The starting design is a 94-residue minibinder aimed at the UPF0457 protein BC_3525 from Bacillus cereus. It meets the target's strands and loops with its first two helices, the loops that follow them and the start of a third helix. All structures and binding outcomes here are computer predictions, not measurements.

Target sequence: MLGINVKKTNEELIISWQLAEITIPLRDVIEVTEDATYAGVEEVDVIRIGTAYGTTDRILIKTVKQNYVLFTTNKVAILNAIHA

Starting binder: DIIIPSKEEREIFMDVFLSFVDSFRYNPKLVVAWRNIKFPKRMIKVMLVLVDIQREELKYKRKTKKDKAYYSMAIKASYAMKELLKYKLKKLNQ

Predicted starting complex, target first:
């Protein structure tokens, strides 16, 4: 249906998926990693956004409040938006 | 007034519900973090209808399938999701 879209403002990351919207203050972001073993984050401590089936890429966003894993087919676009 | 979910809305609900169940399965306390995920008001109302229907489907599957522990957990998650959705709707009406 709808893929994951990420945009960055001066102060926030805004993640959109399936009419869901998540806003993460940039100051809360600790680490963004690809395909890692969740960078030491336990599976019990991560909110899963997207579906593992049919997606090739995994992006972990570790924050001071809540960790997210994004299941996506287009990690390049998402990482470019995060690091712009 | 009467909520009749579209095909697209039912598909969105299933994706979101399975993601919610997945998070809940690993840590039921993660439900609180889902309060920060925003949905359009109409979609919240749609999901309130569909979560009850999905729960009855899960109860049927628990009776007829081998993996009773999974379906029992998913039923618990459906109640947690309903409480989350009621919270979200209340916040939007304030």
């Amino acid at each position: 249906m709808l893929g994951i879209n990420v945009k960055k403002t001066n102060e926030e990351l805004i993640i959109s998926w399936q009419l869901a919207e998540i806003t993460i203050p940039l100051r809360d972001v600790i680490e963004v990693t690809e395909d890692a073993t969740y960078a030491g984050v336990e599976e019990v401590d991560v909110i899963r956004i997207g579906t593992a089936y049919g997606t090739t890429d995994r992006i972990l966003i570790k924050t001071v409040k809540q960790n997210y894993v994004l299941f996506t087919t287009n990690k390049v676009a998402i990482l470019n938006a995060i690091h712009a | 007034d009467i909520i009749i979910p579209s095909k697209e809305e039912r598909e969105i609900f299933m994706d979101v519900f399975l993601s919610f169940v997945d998070s809940f399965r690993y840590n039921p306390k993660l439900v609180v973090a889902w309060r920060n995920i925003k949905f359009p008001k109409r979609m919240i109302k749609v999901m309130l209808v569909l979560v009850d229907i999905q729960r009855e489907e899960l109860k049927y599957k628990r009776k007829t399938k081998k993996d009773k522990a999974y379906y029992s957990m998913a039923i618990k998650a459906s109640y947690a999701m309903k409480e989350l959705l009621k919270y979200k709707l209340k916040k939007l009406n304030q």

In helix 1, binder I12, D15, V16 and S19 cover the target's W17 to L19, while D22 forms a salt bridge with target R48. Helix 2 lays L30, A33 and W34 against target I47. Binder I37 to P40, a loop, runs alongside target L19 to I22. Each variant is made from, and compared with, the best design so far, the incumbent.

Is the L18N variant predicted to hold onto the target as well as before?

Result: Yes, about as well. Binder position 18 lies in helix 1 but makes no steady target contact as leucine or asparagine, which probably explains the indifference. The starting design stays.

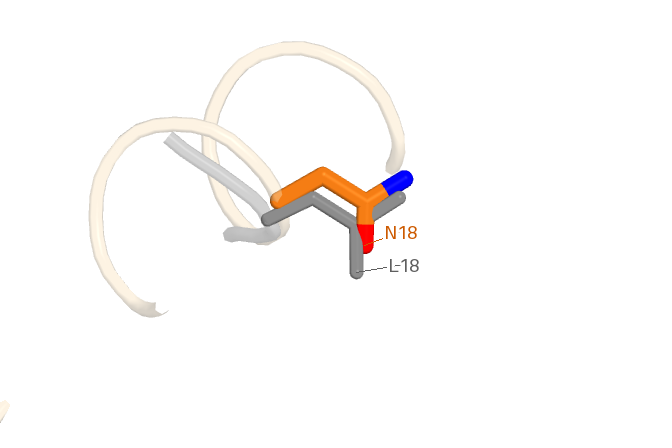
L18N, with no target residue near enough to draw; close-ups show the old side chain in gray, the new in orange and target residues in blue. Dashes in these pictures mark polar contacts in a single prediction; a bond that most other predictions lack is treated as absent in the text.

Would D15E count as an affinity-maturing mutation in the model?

Result: Yes, predicted affinity rises. In helix 1, the aspartate touches target W17 and hydrogen-bonds to Q18. Glutamate, one carbon longer, only rests against Q18, while binder L30 picks up target D45. These contacts do not clearly explain the gain. D15E becomes the incumbent.

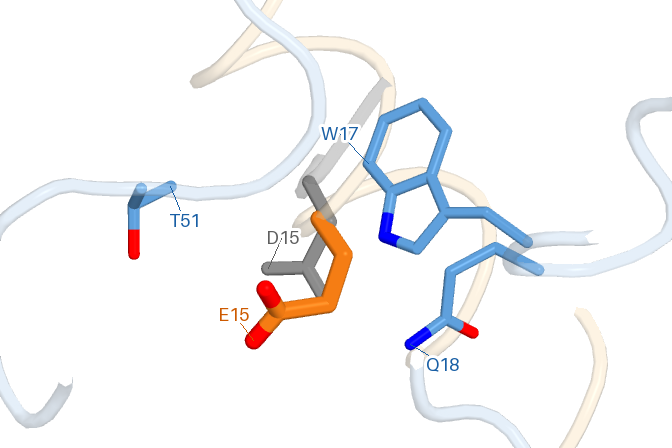
D15E with target W17, Q18 and T51.

Briefly, what does I12A/W34L do to predicted binding?

Result: It impairs it severely. Alanine at binder position 12 keeps target Q18 but loses L19, and leucine at 34 still reaches target I47. Both mutations shrink a hydrophobic side chain, so less buried surface is a plausible cause, though their shares cannot be separated. Neither is kept.

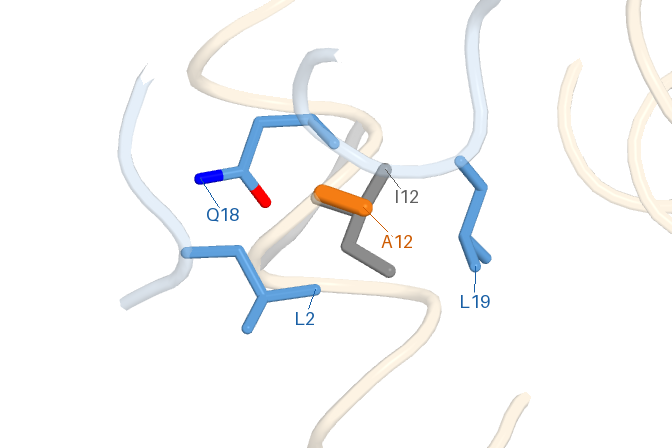
I12A with target L2, Q18 and L19.

Does P40V make this a better or a worse binder in the prediction?

Result: A far worse one. The binder's loop proline sits against target L19, and with valine the model finds no reliable way to dock the binder. Valine is hydrophobic too, so the loss may reflect the proline ring's shape or its restraint on the backbone. P40 stays.

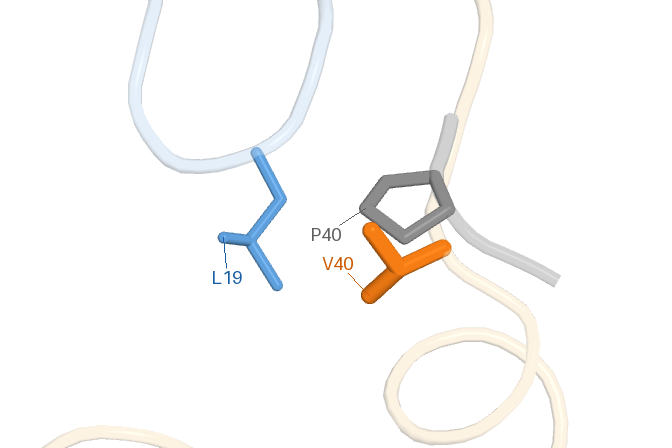
P40V with target L19.

Does D22E raise predicted binding?

Result: It doesn't; binding is about flat. The helix 1 aspartate forms a salt bridge with target R48, whereas glutamate only grazes that arginine. The bridge seems to contribute little, and the incumbent stands.

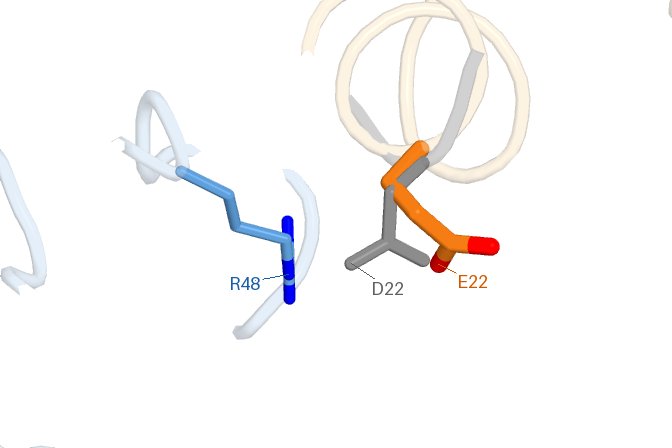
D22E with target R48.

Is the F39M variant expected to grip the target as well as the incumbent?

Result: No, it holds on less well. Methionine keeps this loop position's contact with target A20, and binder N27 gains a hydrogen bond to target D45. However, binder Y26 loses target E43, and binder M43 loses target L19. The rigid aromatic ring may brace the interface better than a flexible chain. F39 stays.

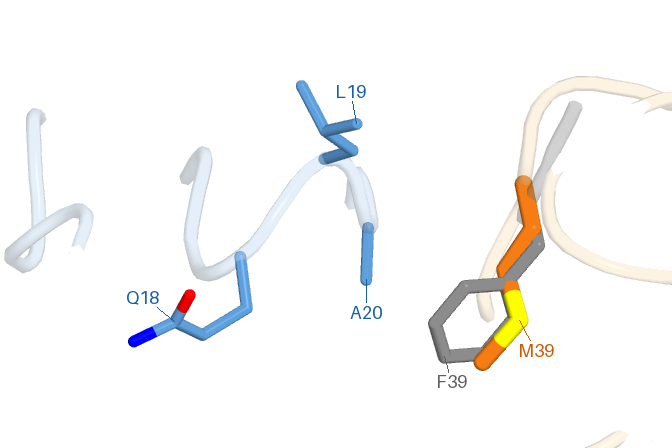
F39M with target Q18, L19 and A20.

Would P40L mature the computed affinity?

Result: No, it erodes it sharply. With leucine replacing the proline beside target L19, the binder's placement becomes uncertain. A larger hydrophobic side chain apparently cannot stand in for the ring, and it is discarded.

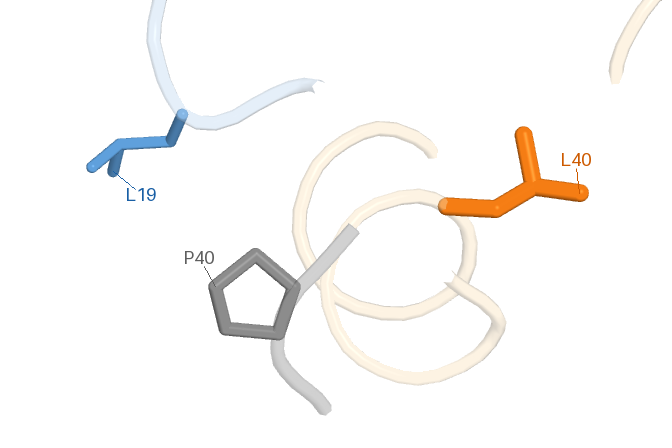
P40L laid onto the earlier design's pose, with target L19.

In short, how does E15D/M81F affect modelled binding?

Result: It impairs it. The restored aspartate touches target M1 and Q18 and regains its hydrogen bond to Q18. Binder position 81, in helix 4, has no steady target contact before or after. The drop fits the earlier preference for glutamate despite its fewer contacts, although M81F could also contribute. Neither is kept.

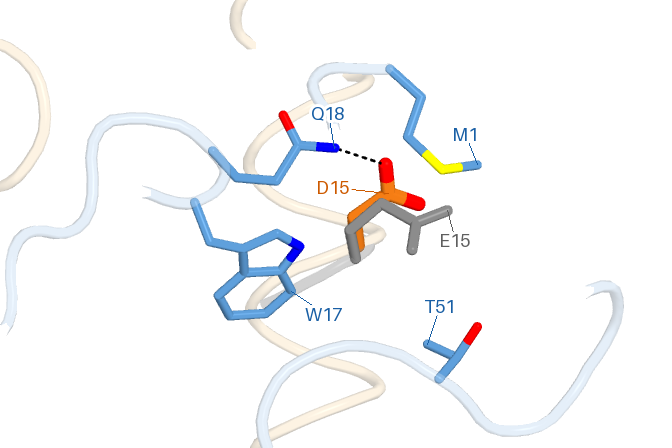
E15D with target M1, W17, Q18 and T51.

Is the binder predicted to be better or worse with S19V/P40S?

Result: Much worse. Valine at binder position 19 touches target W17 and G50 but cannot make serine's hydrogen bond to the R48 backbone. Binder S23 also loses its bond to that backbone, and both S40 and M43 are out of contact with target L19. New hydrogen bonds from binder E15 to target W17 and Q18 do not compensate. Earlier results make the lost proline a suspect, but neither mutation is isolated. Both are dropped.

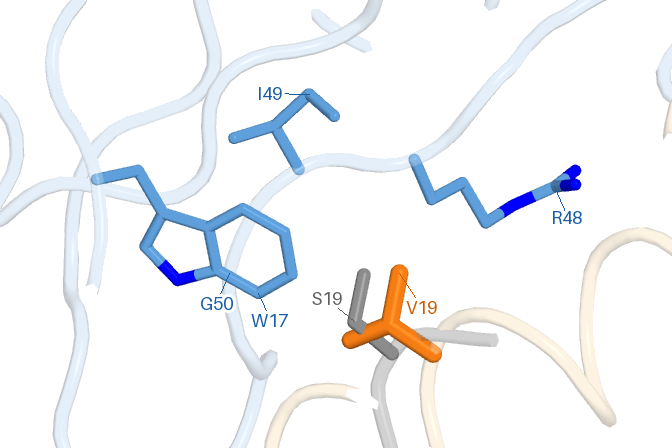
S19V with target W17, R48, I49 and G50.

Can D22Y be expected to raise binding?

Result: No, it stays about level. Tyrosine trades the salt bridge for broad contact with target A39, R48, T51, A52 and F71. Meanwhile, binder Y26 shifts from target E43 to E42, and N27 lets go of target V44. Gains and losses may cancel, so D22 remains.

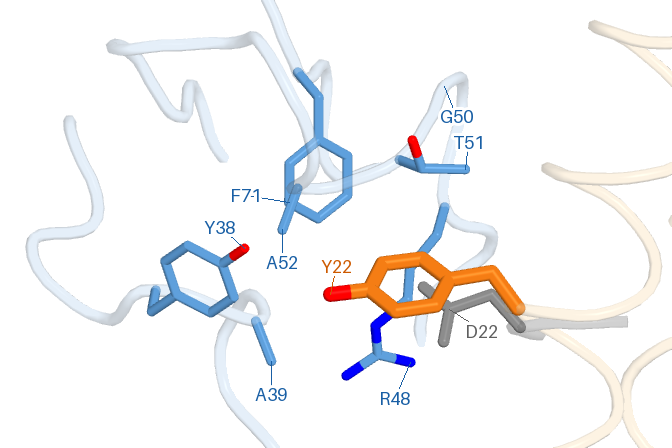
D22Y with target Y38, A39, R48, G50, T51, A52 and F71.

Does the P40Q variant hold on as well as before in the model?

Result: No, far less well. A flexible, polar glutamine replaces the proline against target L19, and no dependable docking emerges. It offers neither the ring's nonpolar surface nor its stiffness, and either could matter. The incumbent stays.

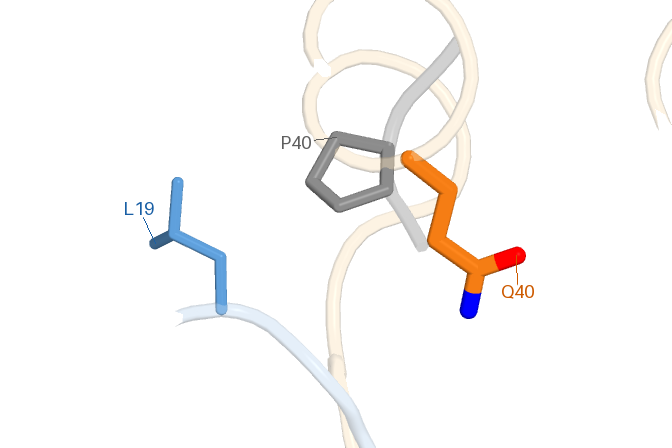
P40Q laid onto the earlier design's pose, with target L19.

Would F39A be considered affinity-maturing, going by the prediction?

Result: No, affinity falls steeply. Cutting the phenylalanine beside target A20 down to a methyl group leaves the model unsure where the binder sits. Methionine cost less, which suggests that bulk helps here and an aromatic ring helps more. F39 is retained.

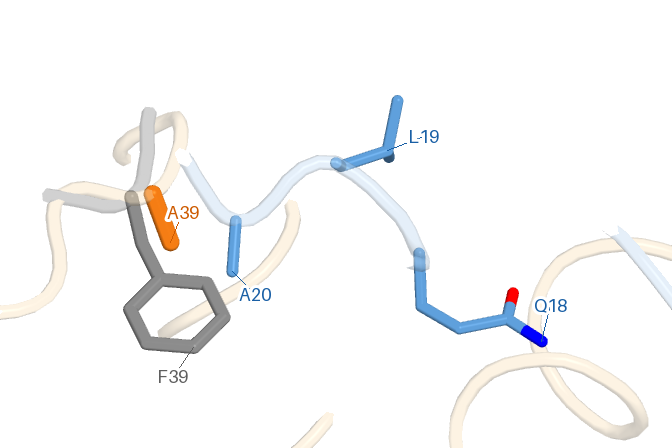
F39A with target Q18, L19 and A20.

Briefly, what is the computed effect of S23N/Y26K on binding?

Result: It improves it. In helix 1, asparagine keeps serine's hydrogen bond to the target R48 backbone and also lies against that residue. Lysine, like the tyrosine, touches target E43 and R48, but adds a salt bridge to E43 at the price of bringing a positive charge near R48. Binder F39 gains target L19, while L30 loses target V46 and W34 loses target I47. Either mutation could drive the gain, and both enter the incumbent.

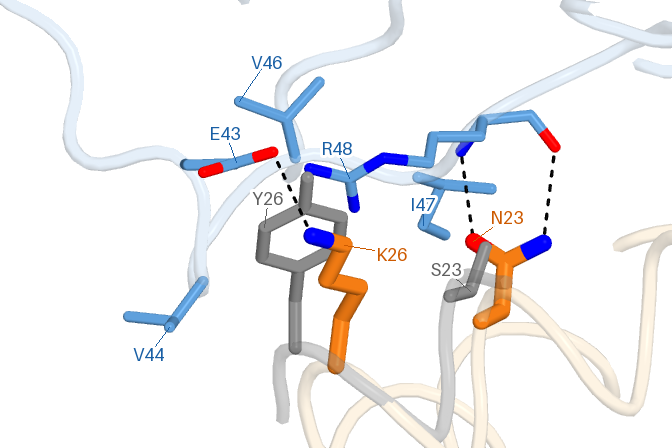
S23N/Y26K with target E43, V44, V46, I47 and R48.

Does S19T give a better or a worse binder in the model?

Result: A better one. Threonine gives up serine's hydrogen bond to the target R48 backbone, keeps W17 and adds G50. Binder W34 now meets target W17 too, though I37 loses target A20 and F39 loses target L19. The extra methyl group may snug up the fit around W17. Valine made the same contacts, but its effect was obscured by P40S. S19T is carried forward.

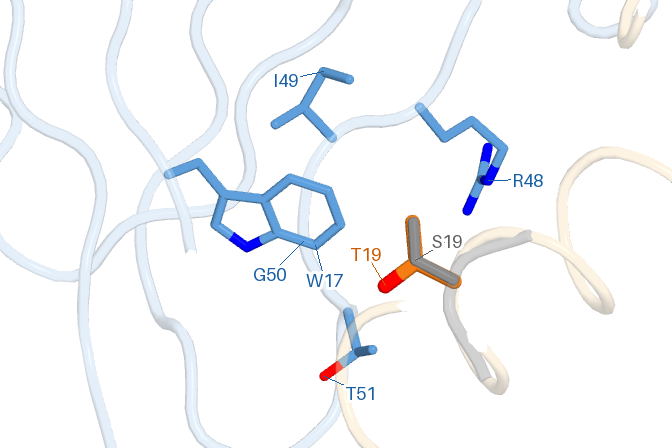
S19T with target W17, R48, I49, G50 and T51.

Does I12T/D22P raise the predicted binding?

Result: It doesn't; it lowers it greatly, and the binder no longer docks convincingly. Threonine puts a smaller, polar group where isoleucine met target Q18 and L19. Proline removes the salt bridge to target R48, which earlier variants could spare, but may also distort helix 1. Either could be responsible, and neither is kept.

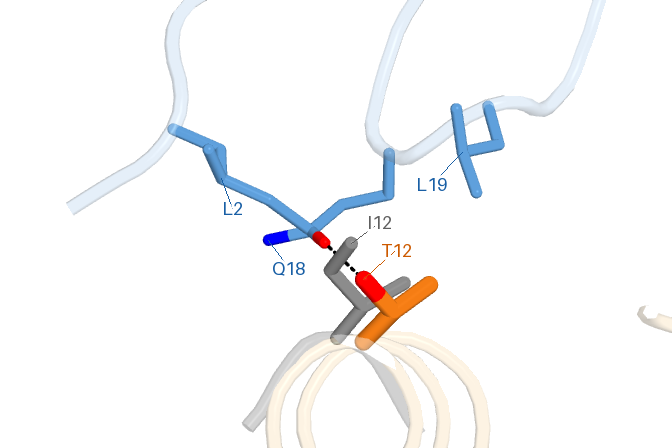
I12T with target L2, Q18 and L19.

Is the P40W variant predicted to keep its hold on the target?

Result: No, it holds on far less well. Tryptophan still touches target L19 and adds a backbone-to-backbone hydrogen bond with it. Binder E15 and T19 also gain hydrogen bonds, to target Q18 and the G50 backbone. The contacts do not explain the drop, which again points to something particular to proline. P40 stays.

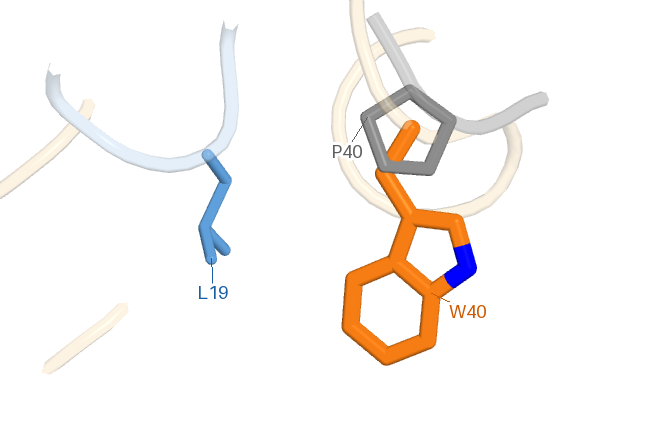
P40W with target L19.

Would L30I mature affinity, as modelled?

Result: No, affinity stays roughly flat. In helix 2, isoleucine keeps target D45 and I47 but loses V46. Binder W34 regains target I47, and A33 loses target Q66. Either aliphatic side chain seems adequate for this patch, and the incumbent stands.

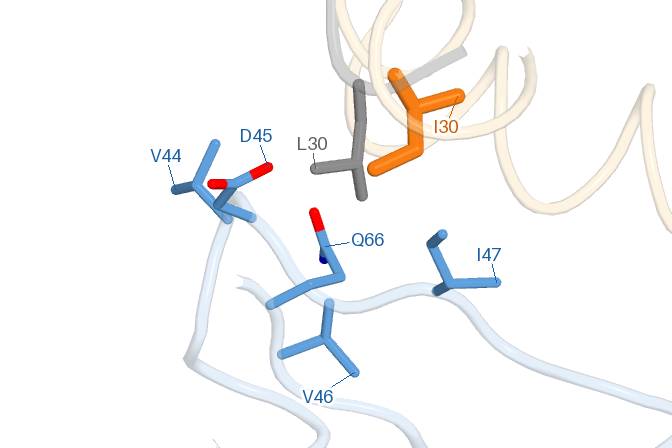
L30I with target V44, D45, V46, I47 and Q66.

In brief, what does K26Y/K38S do to expected binding?

Result: It has little effect. In this incumbent, binder K26 touches only target R48, as does the returning tyrosine. Serine at loop position 38 touches target E21 and preserves the backbone-to-backbone hydrogen bond with it, which needs no particular side chain. Neither lysine looks essential, though opposing effects could cancel. The incumbent is unchanged.

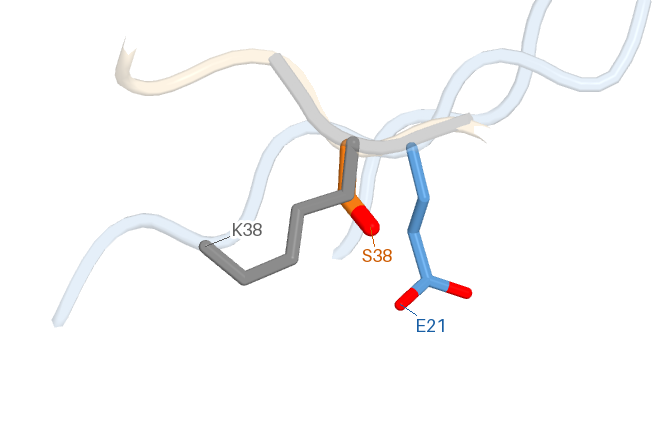
K38S with target E21.

The best design overall carries D15E/S19T/S23N/Y26K. It is predicted to bind far better than the starting design, with a confidently modelled interface.

Final binder: DIIIPSKEEREIFMEVFLTFVDNFRKNPKLVVAWRNIKFPKRMIKVMLVLVDIQREELKYKRKTKKDKAYYSMAIKASYAMKELLKYKLKKLNQ

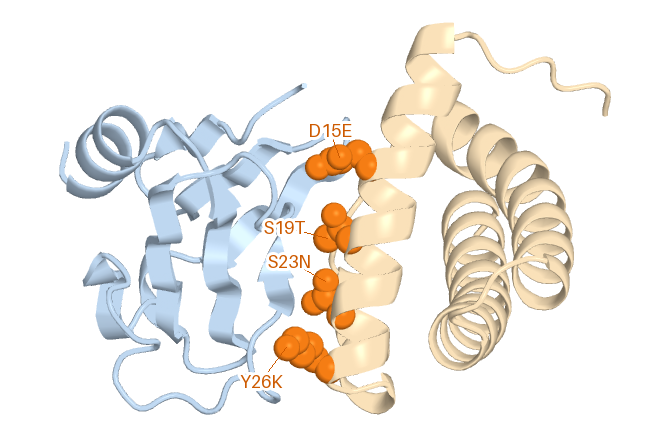
The final complex, with the target in pale blue, the binder in pale orange and side chains that differ from the start as orange spheres.

The predictions favor a binder that covers the target's W17 to A20 with well-fitted, largely nonpolar side chains. The clearest needs are in the loop: proline at binder position 40 against target L19, and phenylalanine at 39 against A20. Helix 1 does best with glutamate at 15 beside target Q18 and threonine at 19 against W17 and G50. Near target R48, the favored pair is N23, bonded to its backbone, with K26, although the lysine may be dispensable.

Binder position 30 accepts leucine or isoleucine over target I47, and position 22 accepts aspartate, glutamate or tyrosine. Keeping bulky I12 and W34 is prudent, though they were changed only in double mutants. The predictions argue against replacing P40, shrinking F39 or risking a proline within helix 1, and they show that extra hydrogen bonds alone need not make a better design.